How does a binder grip a surface that is both oily and charged? This site on a Sel1 repeat family protein from an unclassified Limnohabitans is mostly helical, and it sets aromatic rings, which favor burial, beside acidic side chains, which need water or polar partners. Our binder is a 114-residue nanobody. All the structures and binding effects here are computed, and none has been measured.

Target sequence: MRGESITLSPLFQSVPEEIQWHQTDANLGYTKAQHRLGLLYLESAIDAGELYQAYKWLFISVALGNETARYDLVEVNTRLDYDQINEAYQLAEDWFEEKFDEEFERDESSWSLELLKWRFALPLVN

Starting nanobody: DVQLQESGGGLVQAGGSLRLSCAASGSNTFFVARGWWRQAPGKEREFVARILQGGRTKLADSVKGRFTISIDSAENTLALQMNRLKPEDTAVYYCFAFFGQSYWGQGTQVTVSS

Predicted starting complex, target first:
Amino acid sequence: MRGESITLSPLFQSVPEEIQWHQTDANLGYTKAQHRLGLLYLESAIDAGELYQAYKWLFISVALGNETARYDLVEVNTRLDYDQINEAYQLAEDWFEEKFDEEFERDESSWSLELLKWRFALPLVN
Amino acid sequence: DVQLQESGGGLVQAGGSLRLSCAASGSNTFFVARGWWRQAPGKEREFVARILQGGRTKLADSVKGRFTISIDSAENTLALQMNRLKPEDTAVYYCFAFFGQSYWGQGTQVTVSS
């Protein structure tokens, strides 16, 4: 059983609308948005592509430190074979590569602290 | 609980080579990225190289063509091959790894004499 059931937020009229809403924050490294986005893809998955998106966002959320997403990542993992897992993992790795290569103005960034720590290898202490 | 241990630093003459290694131990040794940063006295820490678990690499412009980063999958160790060393490469070299949080080694001194 998954660690958390998905329920459409009352602020949205459809799953696709909520998925679109979280894209910006997920791409900025906010791990709760990434977790929610992965769950929305997982619950609404009709084909493998949506499962790949679920895997991607859940993996990124865990990789940036959101351990509460781990059970949901394991759930998606059990629904994919080895080649599919490799393909879905590549989507997450592509995302990290893109963030590493993006131009960045540190003082004006809206990136999450977790993404900044990854991108710049920042220490935990000041 | 993850620990990183660097080795291979030392004193070398300009034009020489060194190979740094970084071993990971602890409860989790899977990382999405591993790499090297360096810090010379009185300067900010400077990116050197990183490698993603899938094998993609990035090196700082100042070391491209001279340094190579790799993972030995059999030993799960990170390596930095440093060739044609210059006095400007003198620094403490830190291994880092990332998954969930950042992990850092204690650093190894590389000194390149002219």

Numbering runs sequentially along each chain, with no antibody scheme. Each mutant is built from, and compared with, the best design so far, which we call the current lead.

## F30V in CDR1

If we make F30V, do we lose affinity? Yes, predicted affinity falls. The binder's F30 rests against target F59, while valine finds no lasting partner, probably because it is too short. Elsewhere, binder Q53 picks up target Y89, and binder W37 loses target F120. We keep the starting design.

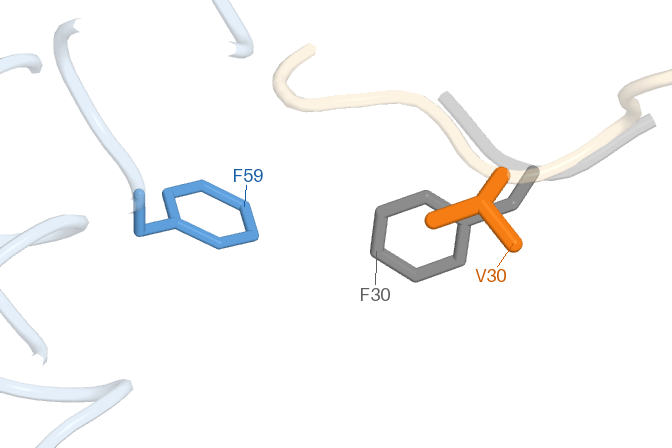
F30V beside target F59, with the old side chain in gray, the new one in orange and the target in blue. These views use one predicted model apiece and draw its polar contacts as dashes; the text follows the consensus of the predictions, so the two can differ.

## V32L in CDR1

Is the V32L mutant going to bind the target worse? No, it is predicted to bind better. Valine touches only F96 on the target, whereas leucine also reaches Y89 and W118. The extra carbon seems to fill the space among these rings more fully. V32L becomes the current lead.

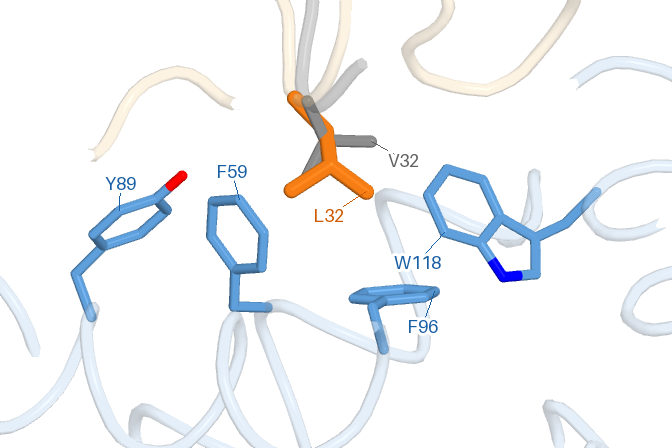
V32L among target F59, Y89, F96 and W118.

## R50K in CDR2

Does R50K enhance affinity, reduce it or leave it alone? It sharply reduces predicted affinity. The binder's R50 forms a salt bridge with target E97, and with lysine the complex has no reliable modelled arrangement. The charge is unchanged, so arginine's reach and its broad hydrogen-bonding tip probably matter.

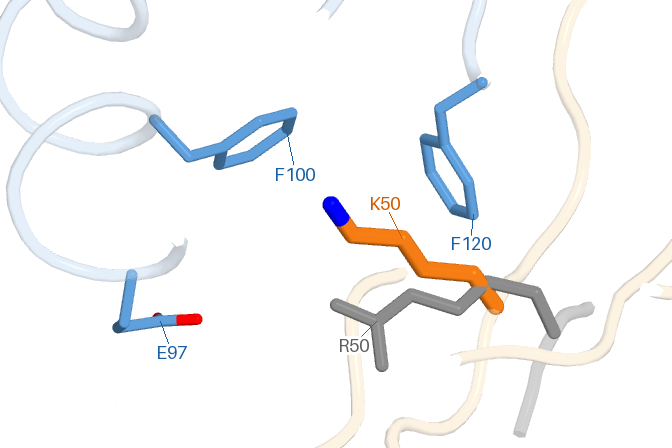
R50K with target E97, F100 and F120.

## L32D in CDR1

What does L32D do to binding? It is expected to weaken it greatly. The binder's L32 sits against target Y89, F96 and W118, and the aspartate mutant cannot be placed with confidence. Burying a carboxylate among those rings would likely strip away its water with little in return.

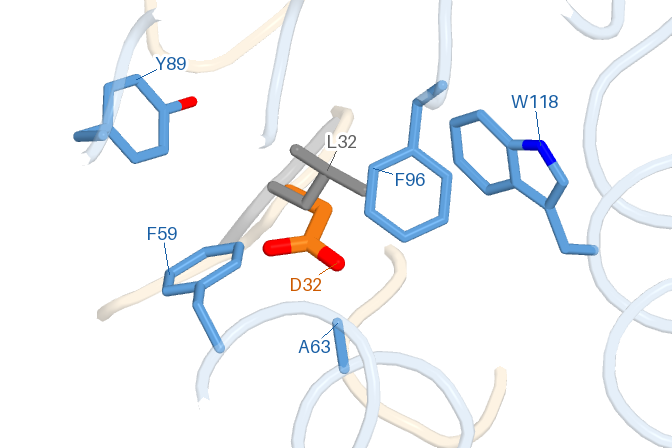
L32D laid onto the earlier design's pose, near target Y89, F96 and W118.

## G54V in CDR2

True or false: would G54V outperform the current lead? False, it is predicted to fall far behind. The backbone of binder G54 hydrogen-bonds to target E93, and no convincing complex emerges with valine. Glycine permits backbone angles that a branched residue resists, so valine may distort the turn or simply crowd it.

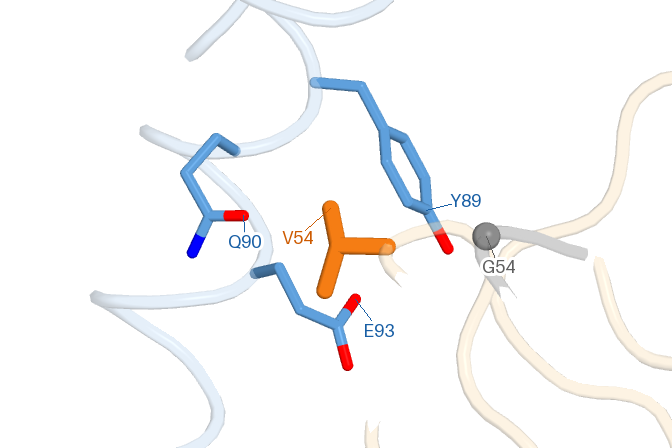
G54V beside target Y89, Q90 and E93.

## R56N in CDR2

Do we give up affinity by making R56N? Yes, computed affinity drops steeply. The binder's R56 forms salt bridges with target E93 and D94 and lies against E97. Asparagine is short and neutral, presumably a poor match for this acidic cluster, and the mutant's position on the target becomes uncertain.

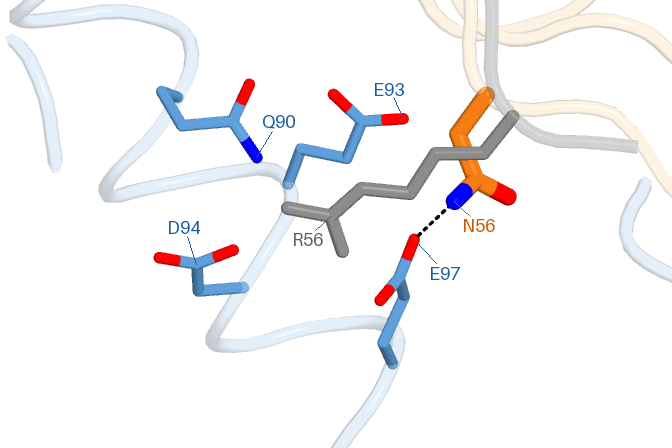
R56N with target E93, D94 and E97.

## K58I in CDR2

Will the K58I mutant bind less well? Yes, far less well in the prediction. The binder's K58 pairs with target D101, a salt bridge that isoleucine cannot make. No dependable binding geometry remains, which suggests that this charge pair helps hold the nanobody in place.

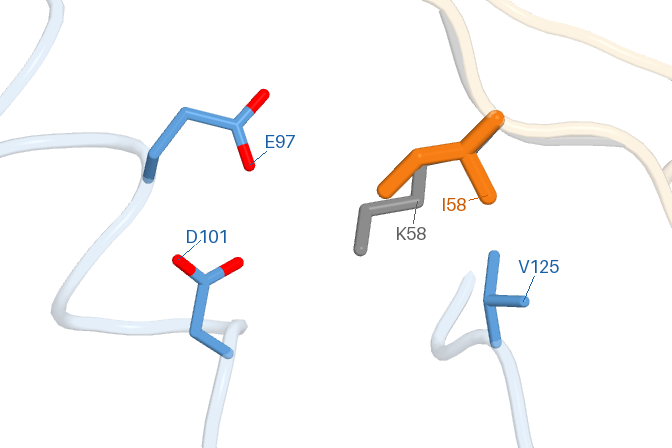
K58I superimposed on the earlier design's pose, with target E97, D101 and V125.

## L32R in CDR1

Is L32R helpful, harmful or neutral? It is predicted to be very harmful to binding. Leucine's contacts with target Y89, F96 and W118 give way to an unresolved interface. Arginine suits the acidic part of this site, but here it probably forces too much length and charge into an aromatic pocket.

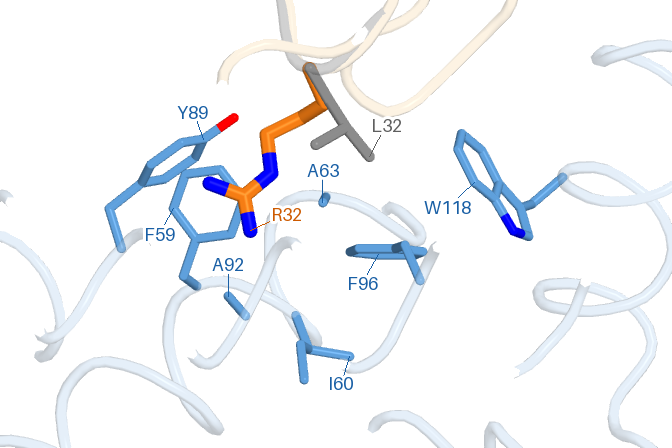
L32R laid onto the earlier design's pose, among target F59, Y89, F96 and W118.

## L52V in CDR2

How would we sum up L52V? Predicted binding is much reduced. The binder's L52 leans on target E93, and the valine mutant has no trustworthy fit. Shortening the side chain may remove support beside the salt bridges, though that contact alone does not explain so large an effect.

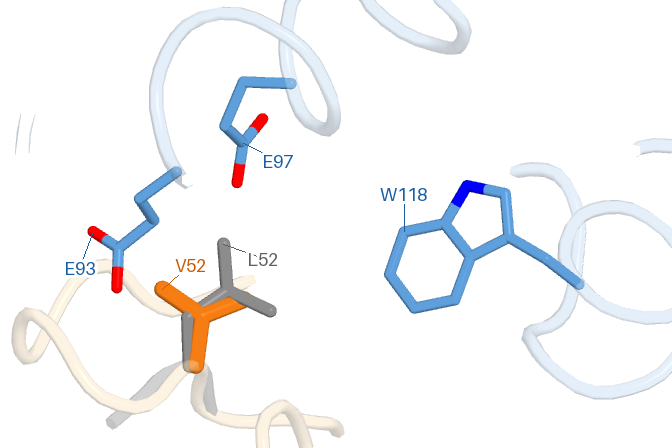
L52V overlaid on the earlier design's pose, with target E93, E97 and W118.

## L32E in CDR1

Is it true that L32E would beat the current lead? No, its computed binding is far poorer. Where leucine nestles against target Y89, F96 and W118, glutamate yields no credible complex. Aspartate, arginine and glutamate differ in length and sign, so the likeliest shared problem is charge in a nonpolar spot.

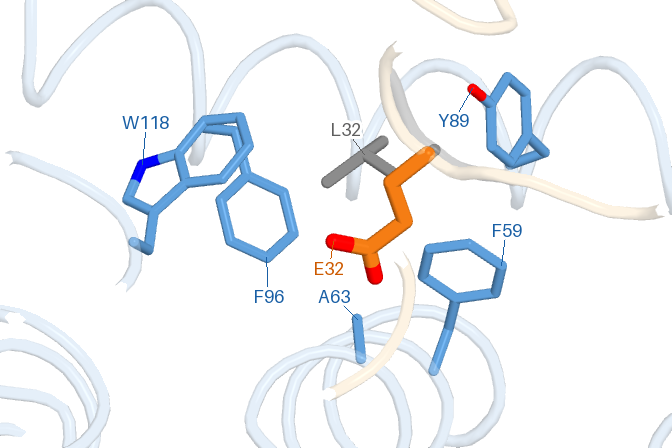
L32E placed on the earlier design's pose, near target Y89, F96 and W118.

## G100T in CDR3

If we make G100T, does affinity suffer? Yes, the predicted loss is large. Binder G100 and target A63 share a backbone-to-backbone hydrogen bond, which requires a close approach. Threonine may obstruct that approach or reshape the loop, and the mutant has no well-defined placement.

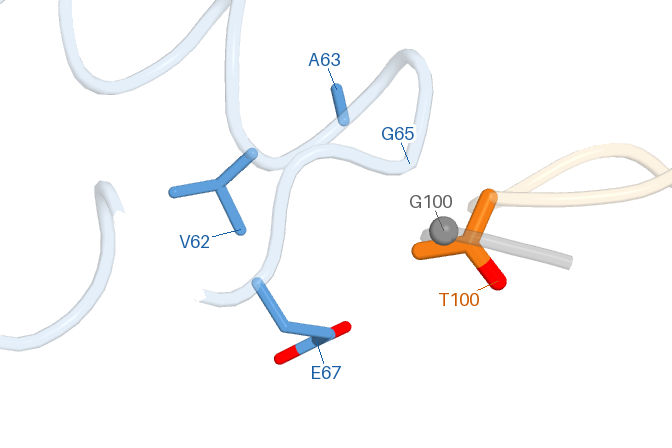
G100T beside target V62, A63, G65 and E67.

## A33P in CDR1

Is A33P going to weaken binding? Yes, it is expected to weaken it severely. The binder's A33 touches target W118, while the proline mutant has no clear way of sitting on the target. Proline restricts the backbone and removes its amide hydrogen, which could disturb both this position and neighboring L32.

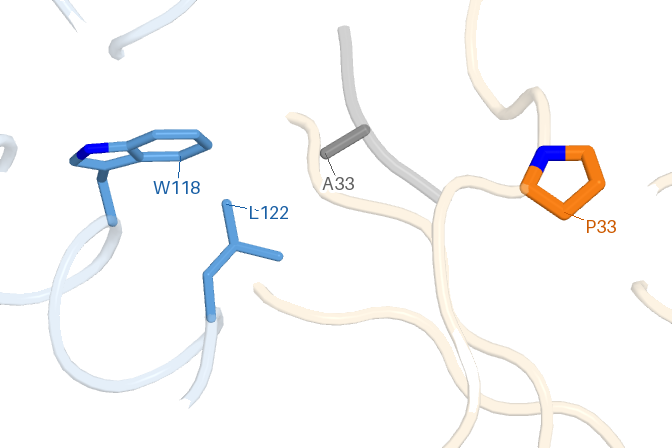
A33P laid onto the earlier design's pose, with target W118 and L122.

## F98W in CDR3

Should we class F98W as enhancing, reducing or neutral? It strongly reduces modelled affinity. In the current lead, binder F98 meets target W118. Tryptophan keeps that contact and adds target L64, so the contacts do not explain the loss. Touching more of the target is no guarantee of a better design.

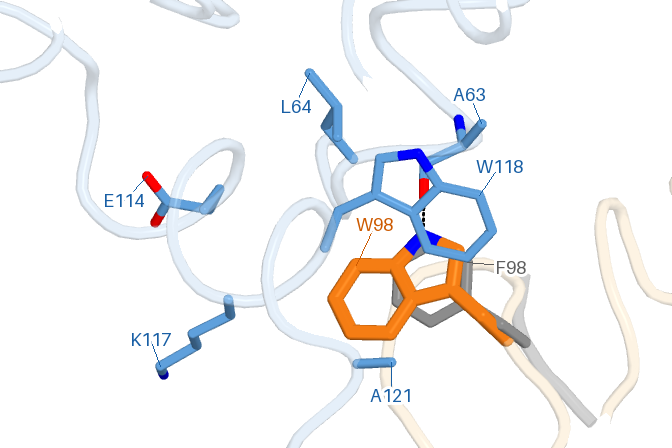
F98W with target A63, L64, K117 and W118.

## A33M in CDR1

What is the consequence of A33M? Predicted binding is enhanced. Alanine reaches only target W118, whereas methionine also extends to target F100, plausibly because its flexible nonpolar chain can fill the gap between them. Elsewhere, binder S102 gains a hydrogen bond to the backbone of target L122. The current lead is now V32L/A33M.

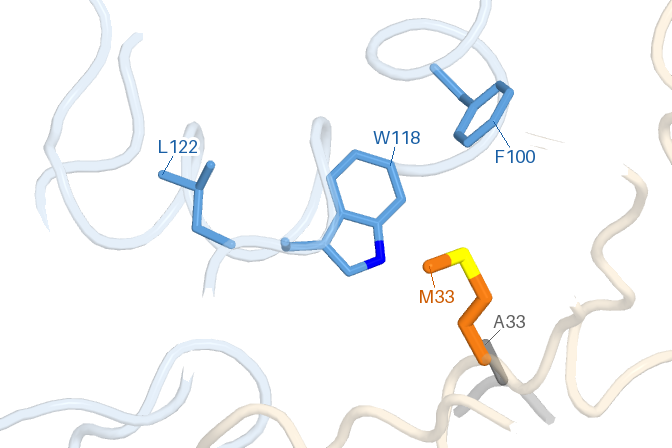
A33M with target F100, W118 and L122.

## S102N in CDR3

True or false: would S102N bind better than the current lead? True, according to the prediction. Serine hydrogen-bonds to the backbone of target L122, and asparagine bonds to that of target K117 instead. Binder F98 also gains target A63 and F96, and binder L32 renews its contact with target Y89. The longer amide may seat the loops more snugly. We carry V32L/A33M/S102N forward.

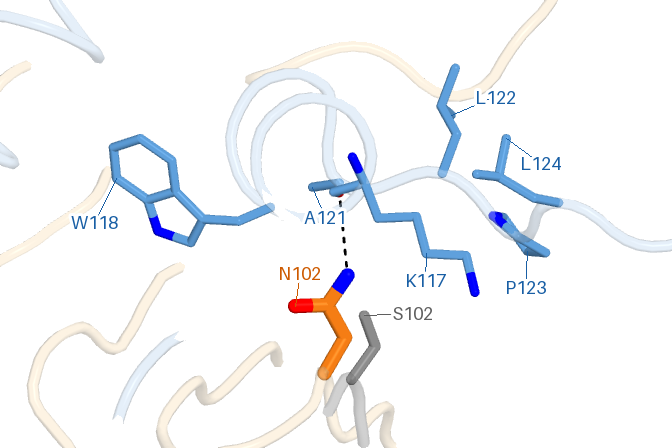
S102N near target K117, W118, A121 and L122.

## M33L in CDR1

Does making M33L cost us affinity? Yes, predicted affinity falls a long way. The binder's M33 lies against target F100 and W118, but leucine holds no persistent contact. Both residues are hydrophobic and similar in size, so shape is the likely difference: a branched chain may not go where slender methionine can.

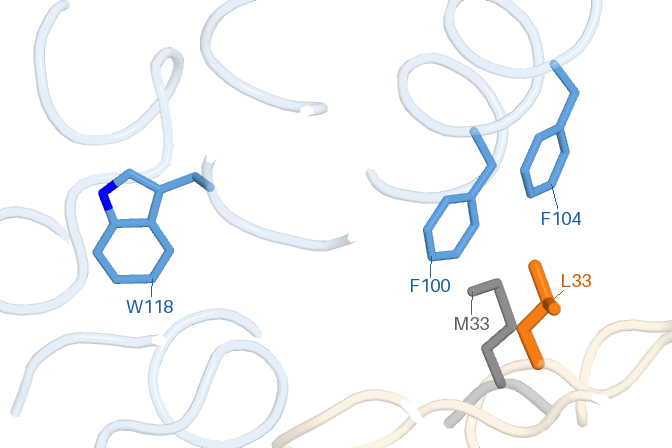
M33L with target F100, F104 and W118.

## M33D in CDR1

Will the M33D mutant be a poorer binder? Yes, it is computed to be much poorer. Methionine spans target F100 and W118, while aspartate leaves the whole arrangement in doubt. A short, charged side chain probably lacks both the reach and the chemistry for these rings.

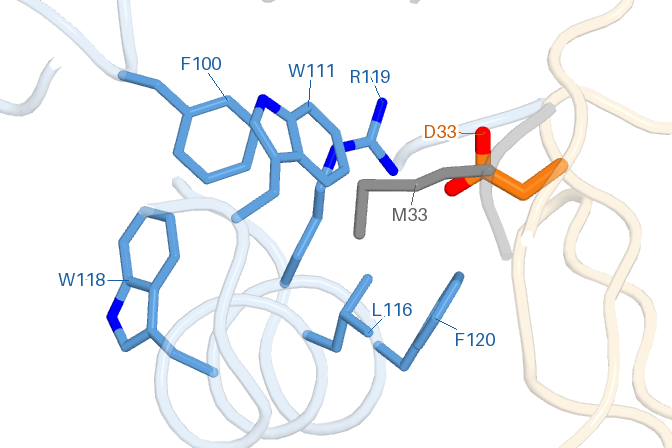
M33D near target F100, W118 and F120.

## What this target wants

The best design is V32L/A33M/S102N, which is predicted to bind far better than the starting nanobody and has a confidently modelled interface.

Final nanobody: DVQLQESGGGLVQAGGSLRLSCAASGSNTFFLMRGWWRQAPGKEREFVARILQGGRTKLADSVKGRFTISIDSAENTLALQMNRLKPEDTAVYYCFAFFGQNYWGQGTQVTVSS

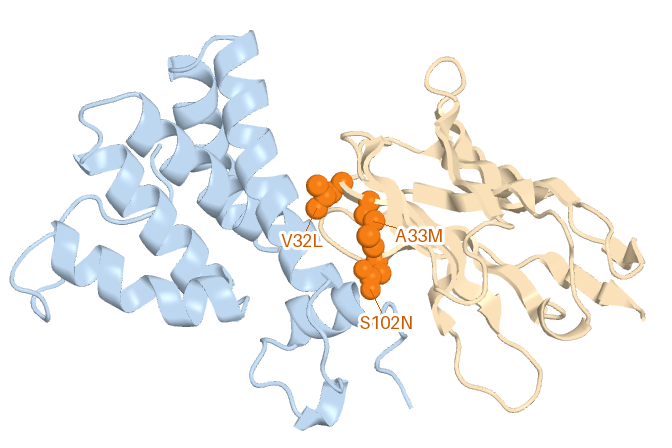
The final complex, with the target in pale blue, the binder in pale orange and the side chains that differ from the start as orange spheres.

On the aromatic part of the site, the predictions favor nonpolar side chains of particular shapes. In the binder's CDR1, that means phenylalanine at 30 against target F59, leucine at 32 among target F59, Y89 and F96, and methionine at 33 reaching target F100 and W118. In CDR3, phenylalanine is preferred to tryptophan at 98. The binder's F96 and F99 and its framework residues W37, F47 and W104 extend the modelled packing, though no mutant tests them.

On the acidic part, the predictions favor long, positive CDR2 side chains: R50 for target E97, R56 for target E93, D94 and E97, and K58 for target D101, with binder L52 packed alongside. They also favor glycine at binder positions 54 and 100, where the backbone makes the hydrogen bonds, and asparagine at 102 to reach the backbone of target K117.

The changes they disfavor in the binder are charge at 32, aspartate, proline or leucine at 33, trimming 30 or 52 to valine, branched residues in place of those glycines, and neutral residues at 56 or 58. Even swaps that look conservative, such as R50K and M33L, carry large predicted costs, so a side chain needs to match this site in shape as well as in chemistry.